Binder design against an AcrR family transcriptional regulator

The target is an AcrR family transcriptional regulator from Bacteroidota, possibly a single domain of it. The site is mostly helical, with aromatic and aliphatic patches set among charged side chains. A 65-residue minibinder meets it with two helices and an N-terminal loop.

Target sequence: MKSSAVKDKVLETATRLFYGQGYNLTGINQVIDEAGVARGSLYYNFESKTDLLLTYLDKCSRFWFEEIDKFLLPIESPREKLLGLFDFEVLFQERLNFGGCPFIKITSEVGSQYESVSAEVKQFKLTFKQYISDLVKDAHIQGFLSDEELTDMIFFLLDGVDVSSTIFSSTEQILKARKIVNKLL

Starting binder: DDDDISDETKKRIKIYRKAQKELKKEIEKKLKEDLGVDDETKKEYIFYFWIDNKDKFDEIIKKLE

Modelled complex:
């Protein structure tokens, strides 16, 4: 049980530091000091800084899908669920004070330097794109865009407005993207 | 745009925004009073505290529904 409590403290501290100040600026010594754990105890639970990063990203992924699912679940209309993706993005950016997507942020910091990190980011994005694709299929949209084209467009727009909302500290661009998508559904 | 959103969906957005505002005030108060975190530093804490308070957020949502 001490090991489980140490693991939780380390992960909580890393979550704050990796998201807040960034991965590259966060040294293992800072995590140890701020978590209030012994160095040996951290390494018993995490093999490396990269291992800690991957655990953090998994935590971010689980949180995102749990929260967006909960938001969309009681919306009966599949068309409204598609628009709801942007409504949730508004709410989520407000929740995070426009801090932005941890997966986009980590990609900007390390690029493809670590294959395991790149694979984790790719898997998250592919999973979310499939999530959008399933919603598009359920909506049976009758228009000039194919389901694949509509899925791609929504996926690109959500990435774009995540970055834009962080840059401008504003939900305005998310709402503009929502209006565009609404015209095409 | 409002014509394309049901009253149900509008209500859900309103409930979420209210619950987020309520919990955010509570987190920010705790950060300031218990940890002495100033406005510039609290960006580092916001994501972590949302994950830690997920159950409380769910309870507030349920209460408002």
């Amino acid at each position: 049980m001490k090991s489980s409590a140490v693991k939780d403290k380390v992960l909580e501290t890393a979550t704050r530091l990796f998201y807040g100040q960034g991965y590259n600026l966060t040294g293992i010594n800072q995590v140890i000091d701020e978590a209030g754990v012994a160095r040996g105890s951290l390494y018993y639970n995490f093999e490396s800084k990269t291992d800690l990063l991957l655990t953090y990203l998994d935590k971010c992924s689980r949180f995102w899908f749990e929260e967006i699912d909960k938001f969309l679940l009681p919306i009966e209309s599949p068309r409204e669920k598609l628009l709801g993706l942007f409504d949730f993005e508004v709410l989520f950016q407000e929740r995070l004070n426009f801090g932005g997507c941890p997966f986009i942020k980590i990609t900007s910091e390390v690029g493809s330097q670590y294959e395991s990190v790149s694979a984790e980011v790719k898997q998250f994005k592919l999973t979310f794109k499939q999530y959008i694709s399933d919603l598009v299929k359920d909506a049976h949209i009758q228009g000039f865009l194919s389901d694949e084209e509509l899925t791609d467009m929504i996926f690109f727009l959500l990435d774009g407005v995540d970055v834009s909302s962080t840059i401008f500290s504003s939900t305005e661009q998310i709402l503009k993207a929502r209006k565009i998508v609404n015209k095409l559904l | 745009d409002d014509d394309d959103i049901s009253d149900e969906t509008k209500k859900r957005i309103k409930i979420y925004r209210k619950a987020q505002k309520e919990l955010k005030k509570e987190i920010e108060k705790k950060l300031k009073e218990d940890l002495g975190v100033d406005d510039e530093t609290k960006k580092e804490y916001i994501f972590y505290f949302w994950i830690d308070n997920k159950d409380k957020f769910d309870e507030i949502i349920k209460k408002l529904e």

However plausible they seem, all structures and binding effects here are computed, not measured. Each mutant is built on and compared with the template, the best binder up to that point.

1. In p.Tyr16Leu/p.Ile46Leu/p.Ile51Trp, the outgoing residues touch target Phe71 and Leu91, Leu96 and Asn97, and Lys59 and Phe63, respectively. The prediction, in summary, is a setback. Binder Leu16 and Trp51 keep their partners, but Leu46 loses target Leu96, and binder Glu44 loses its salt bridge to target Arg16. Either loss may contribute.

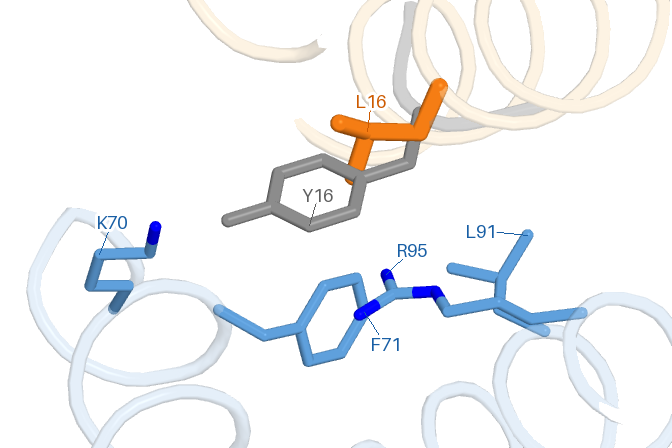
Binder p.Tyr16Leu, old side chain gray and new orange, with target Phe71, Leu91 and Arg95 in blue. The close-ups each come from a single predicted structure, whose polar contacts are dashed; the text follows the consensus of the predictions, so the two can differ.

2. The mutant p.Gln20Glu/p.Glu44Asp/p.Phe47Val/p.Ile51Ala alters residues contacting target Leu91 and Arg95; Arg16 and Gly20; Thr15, Tyr19, Cys60 and Leu96; and Lys59 and Phe63, respectively. Once it is made, the modelled interaction is severely undermined. Binder Glu20 and Asp44 largely disengage, Val47 reaches only target Leu96 and Asn97, and Ala51 only Phe63. Lost packing and hydrogen bonds probably add up.

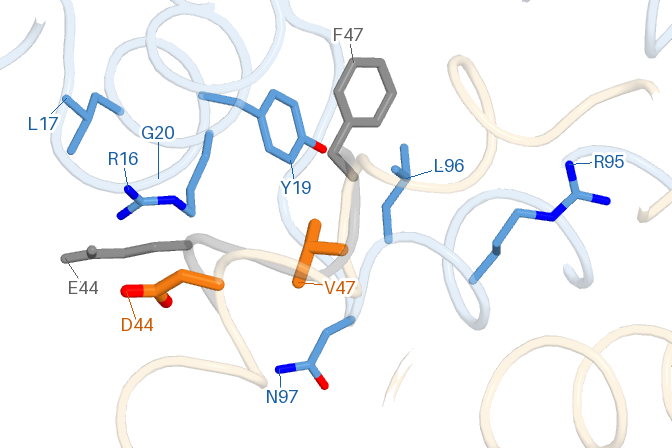
Binder p.Phe47Val/p.Glu44Asp with target Arg16, Tyr19, Gly20 and Leu96.

3. The replacement p.Phe57Tyr adds a hydroxyl to a ring resting on target Arg95. The predicted outcome for binding is a steep decline. The ring keeps that contact, but binder Gln20 loses its hydrogen bond to target Arg95 and its packing against Leu91, while binder Arg12 releases the target Lys70 backbone. The hydroxyl may disturb the arrangement around Arg95.

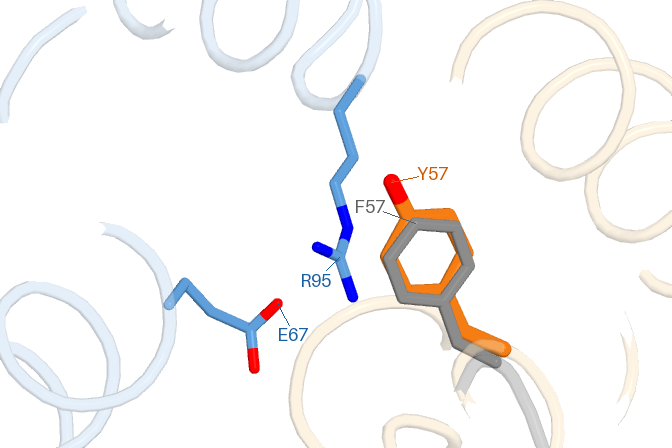
Binder p.Phe57Tyr with target Glu67 and Arg95.

4. In p.Asp7Pro/p.Lys43Asn/p.Tyr48Pro, only Tyr48 starts with steady contacts, against target Glu12 and Arg16. Following these replacements, predicted binding is enhanced, and the mutant becomes the template. Binder Asn43 hydrogen-bonds to target Asn97, and Pro48 sits against target Thr15 and Arg16. The added bond or the compact ring could account for the gain.

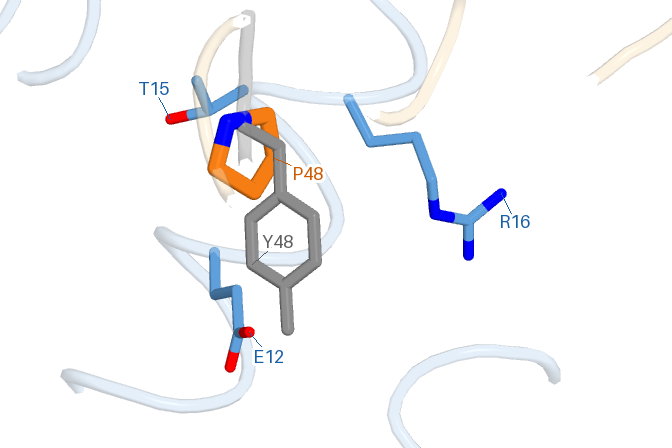
Binder p.Tyr48Pro with target Glu12, Thr15 and Arg16.

5. The replacement p.Gln20Glu removes an amide that hydrogen-bonds to target Arg95 and the Leu91 backbone. Carrying it, the binder forms a weaker predicted interaction than the template does. Glu20 gains a salt bridge to target Arg95 but lies near Glu94. Repulsion, together with a carboxylate's inability to donate a hydrogen bond, probably outweighs the bridge.

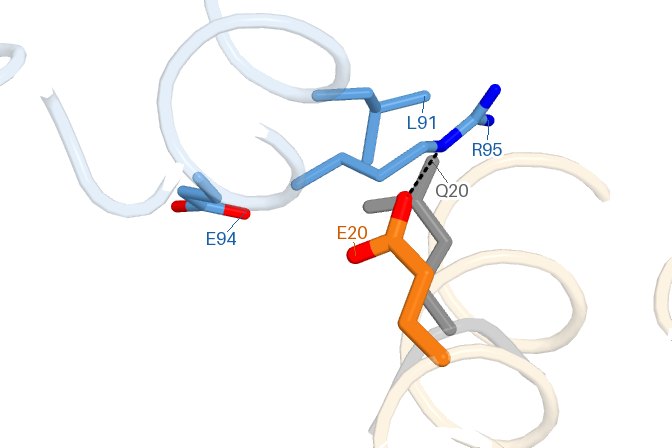
Binder p.Gln20Glu with target Leu91, Glu94 and Arg95.

6. In p.Lys24Gln, the outgoing lysine hydrogen-bonds to target Asn97 and the Glu94 backbone. The computed verdict is a neutral change, so the template stays. Gln24 merely grazes target Arg95, suggesting that the lysine's bonds add little net stability.

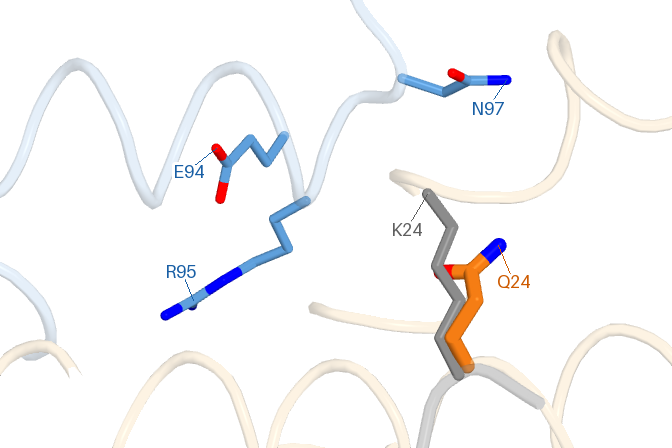
Binder p.Lys24Gln with target Glu94, Arg95 and Asn97.

7. The mutant p.Glu44Val/p.Phe47Leu/p.Asp52Glu/p.Lys54Trp changes residues lying, respectively, by target Gly20, in a pocket including Tyr19, Cys60, Phe63 and Phe92, near Glu12, and paired with Glu66. Once it is made, the predicted interaction is undermined. Binder Leu47 loses target Cys60 and Phe92, and Trp54 trades the salt bridge for a hydrogen bond to target Glu67. Binder Val44 gains a backbone bond to target Gly20, and Glu52 pairs with target Lys59 while remaining near Glu12. The contacts single out no cause.

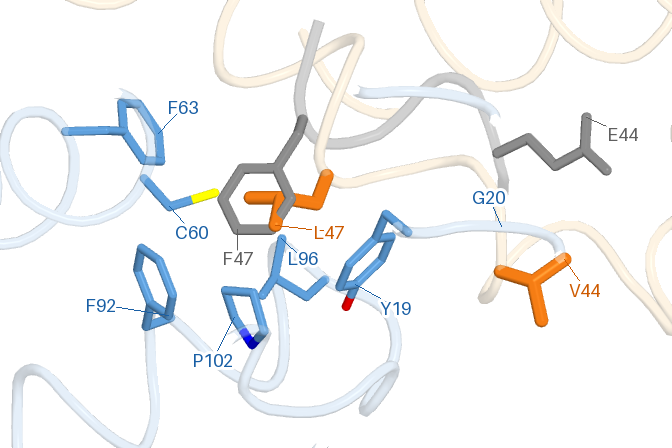
Binder p.Phe47Leu/p.Glu44Val with target Tyr19, Gly20, Phe63 and Leu96.

8. The replacement p.Ile13Pro falls in the first helix, where isoleucine lies against target Phe71 and Asp87. The expected outcome for binding is essentially no change, and the template is retained. Proline keeps both contacts, which may explain why a residue that often disrupts helices is tolerated.

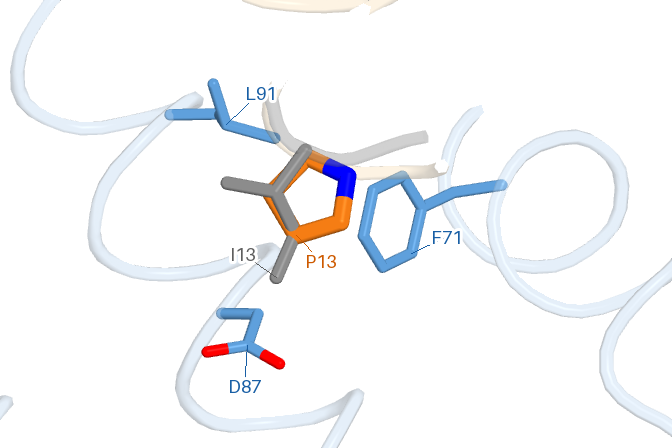
Binder p.Ile13Pro with target Phe71, Asp87 and Leu91.

9. With p.Ile13Glu, an acid takes the same place beside target Phe71 and Asp87. Following this replacement, modelled binding is reduced. Glu13 still touches both, so the likely cost is a negative charge next to another acid and an aromatic ring.

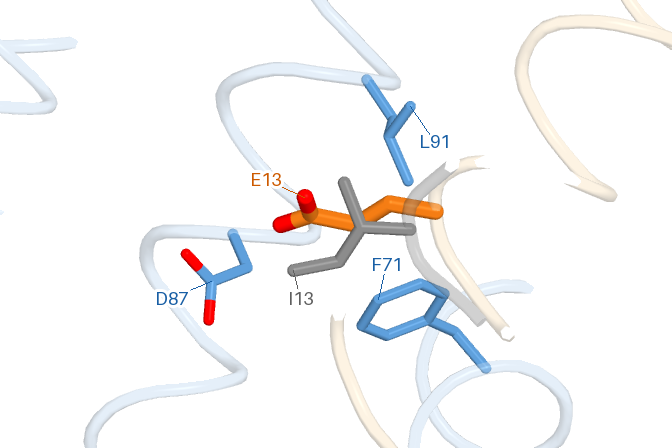
Binder p.Ile13Glu with target Phe71, Asp87 and Leu91.

10. In p.Ile5Val/p.Ile13Ala/p.Glu44Lys/p.Phe57Met, the original residues meet target Arg178, Phe71 and Asp87, Gly20, and Arg95, respectively. Carrying these replacements, the binder is predicted to hold more weakly than the template. Binder Val5 loses steady contact, Ala13 retains only target Phe71, and Met57 scarcely reaches target Arg95, while Lys44 stays against target Gly20. Thinner packing at several points is a plausible cause.

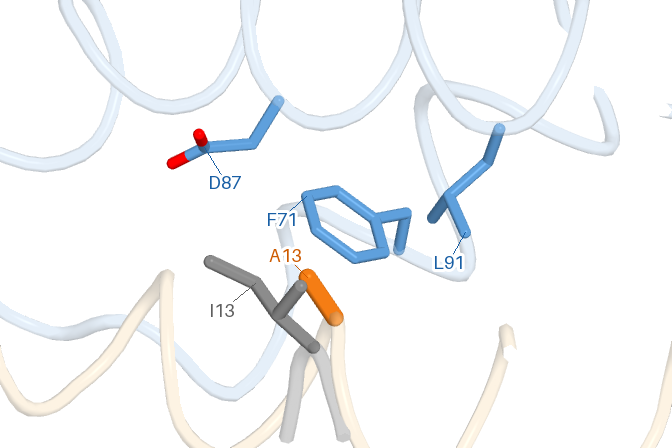
Binder p.Ile13Ala with target Phe71, Asp87 and Leu91.

11. The mutant p.Ile13Arg/p.Arg17Glu/p.Phe47His replaces the partners of target Phe71 and Asp87, of Leu91 and Glu94, and of the Tyr19 pocket, respectively. In summary, the prediction is a large setback. Binder Arg13 pairs with target Asp87 but leaves Phe71, Glu17 lacks the salt bridge to target Glu94, and His47 keeps only target Tyr19 and Leu96. The new ion pair apparently cannot repay these losses.

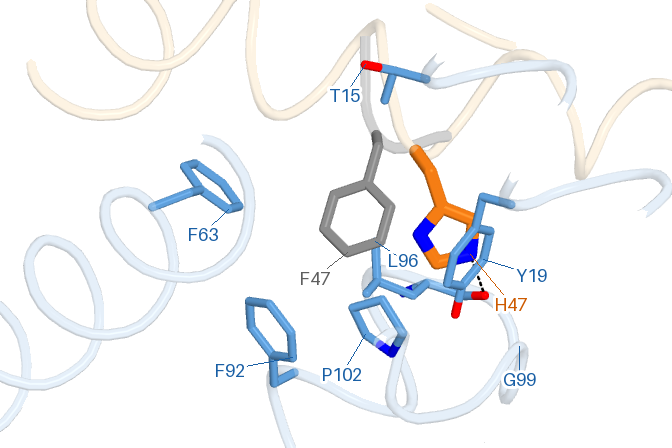
Binder p.Phe47His with target Tyr19, Phe63, Phe92 and Leu96.

12. The replacement p.Asp52Lys reverses a charge close to target Glu12. Once it is made, the computed interaction is strengthened, and this mutant becomes the template. Lys52 forms a salt bridge with that glutamate, so the gain probably comes from turning repulsion into attraction.

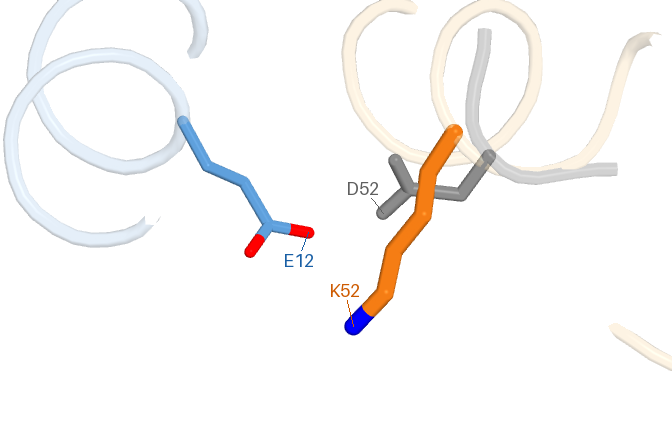
Binder p.Asp52Lys with target Glu12.

13. The change p.Asp4Glu/p.Arg12Lys/p.Phe47Met/p.Asp58Ile affects residues that respectively brush target Arg178 and Asn182, engage Lys70, Phe71 and Pro74, fill the Tyr19 pocket, and pair with Lys70. The predicted outcome for binding is a decline. Binder Glu4 gains a salt bridge to target Arg79, but Lys12 holds only target Pro74, Met47 only Tyr19 and Leu96, and Ile58 cannot form an ion pair. Together the losses seem to dominate.

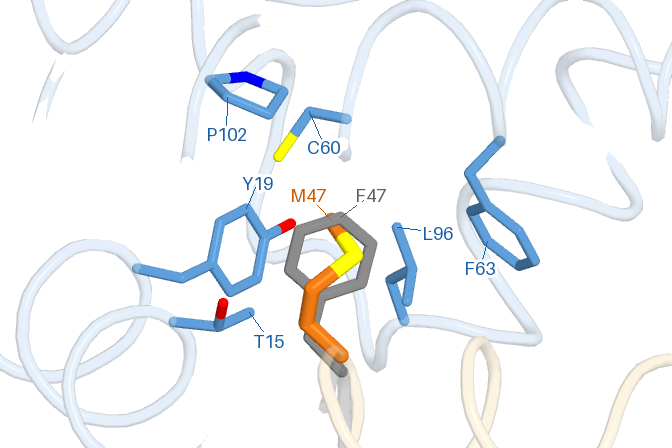
Binder p.Phe47Met with target Thr15, Tyr19, Cys60, Phe63 and Leu96.

14. In p.Glu44Asp/p.Pro48Leu/p.Phe49Met, the outgoing glutamate pairs with target Arg16, the proline touches Thr15 and Arg16, and the phenylalanine skims Glu12. Following these replacements, predicted binding is about the same, and they are not kept. Binder Asp44 meets target Gly20, Leu48 meets target Glu12 and Thr15, and Met49 has no lasting partner. Hydrogen bonds gained by the binder's N-terminal loop may offset the lost salt bridge.

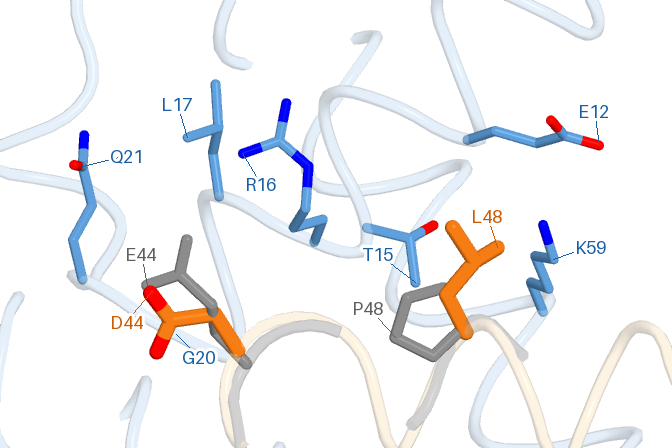
Binder p.Pro48Leu/p.Glu44Asp with target Glu12, Thr15, Arg16 and Gly20.

15. The mutant p.Ile5Phe/p.Phe47Leu/p.Ile51Met/p.Lys54Gln replaces residues touching target Arg178, the Tyr19 pocket, Lys59 and Phe63, and Phe63 again, respectively. Carrying these replacements, the binder forms a stronger predicted interaction than the template, and all are kept. Binder Phe5 spreads over target Glu80, Leu83, Asp87 and Arg178, and Gln54 hydrogen-bonds to target Glu66 and Glu67. Binder Leu47 gives up target Cys60, which binder Met51 now covers. Since Leu47 also appears in mutant 7, its success may depend on its companions.

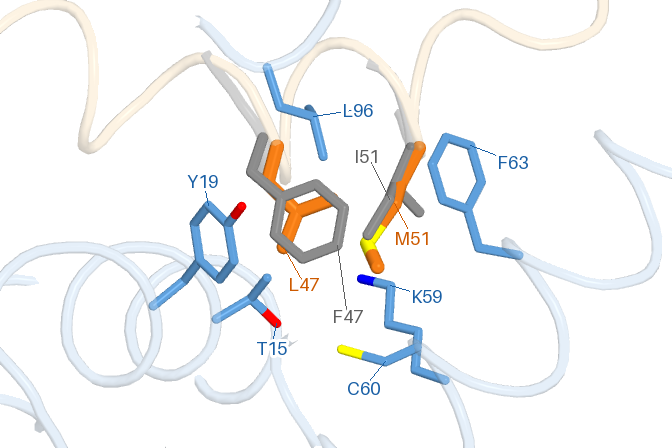
Binder p.Phe47Leu/p.Ile51Met with target Thr15, Tyr19, Lys59, Cys60, Phe63 and Leu96.

Mutant 15 is the best design overall, with a confidently modelled interface and far better predicted binding than the start. It accumulates p.Ile5Phe/p.Asp7Pro/p.Lys43Asn/p.Phe47Leu/p.Tyr48Pro/p.Ile51Met/p.Asp52Lys/p.Lys54Gln.

Final binder: DDDDFSPETKKRIKIYRKAQKELKKEIEKKLKEDLGVDDETKNEYILPFWMKNQDKFDEIIKKLE

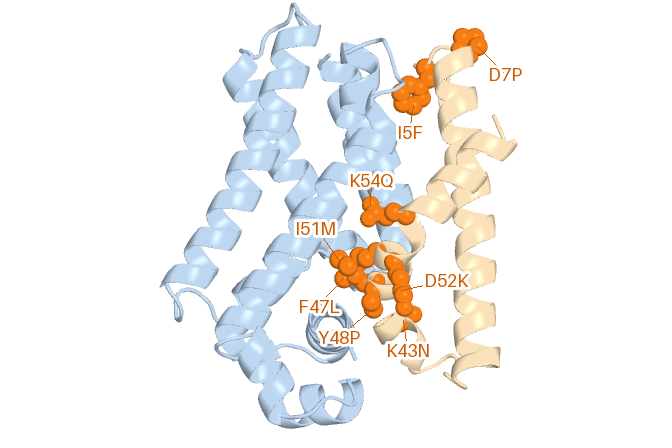
The final complex, target pale blue and binder pale orange, with side chains that differ from the start as orange spheres.

On the binder's second helix, the predictions favor hydrophobic coverage of target Thr15, Tyr19, Cys60, Phe63 and Leu96, shared by binder Leu47 and Met51. Mutants with valine, histidine or methionine at 47 fare worse, though always alongside other replacements. The best-isolated gain is lysine at binder position 52, facing target Glu12. Binder Asn43, Pro48 and Gln54, like the aromatic Phe5 in the loop, are favored only as members of groups.

On the first helix, the predictions favor a nonpolar residue at 13 against target Phe71, and a neutral amide at 20 that bonds to both target Leu91 and Arg95, while position 24 tolerates glutamine. The clearest things to avoid are glutamate at binder positions 13 and 20, each of which approaches a target acid, and tyrosine in place of binder Phe57.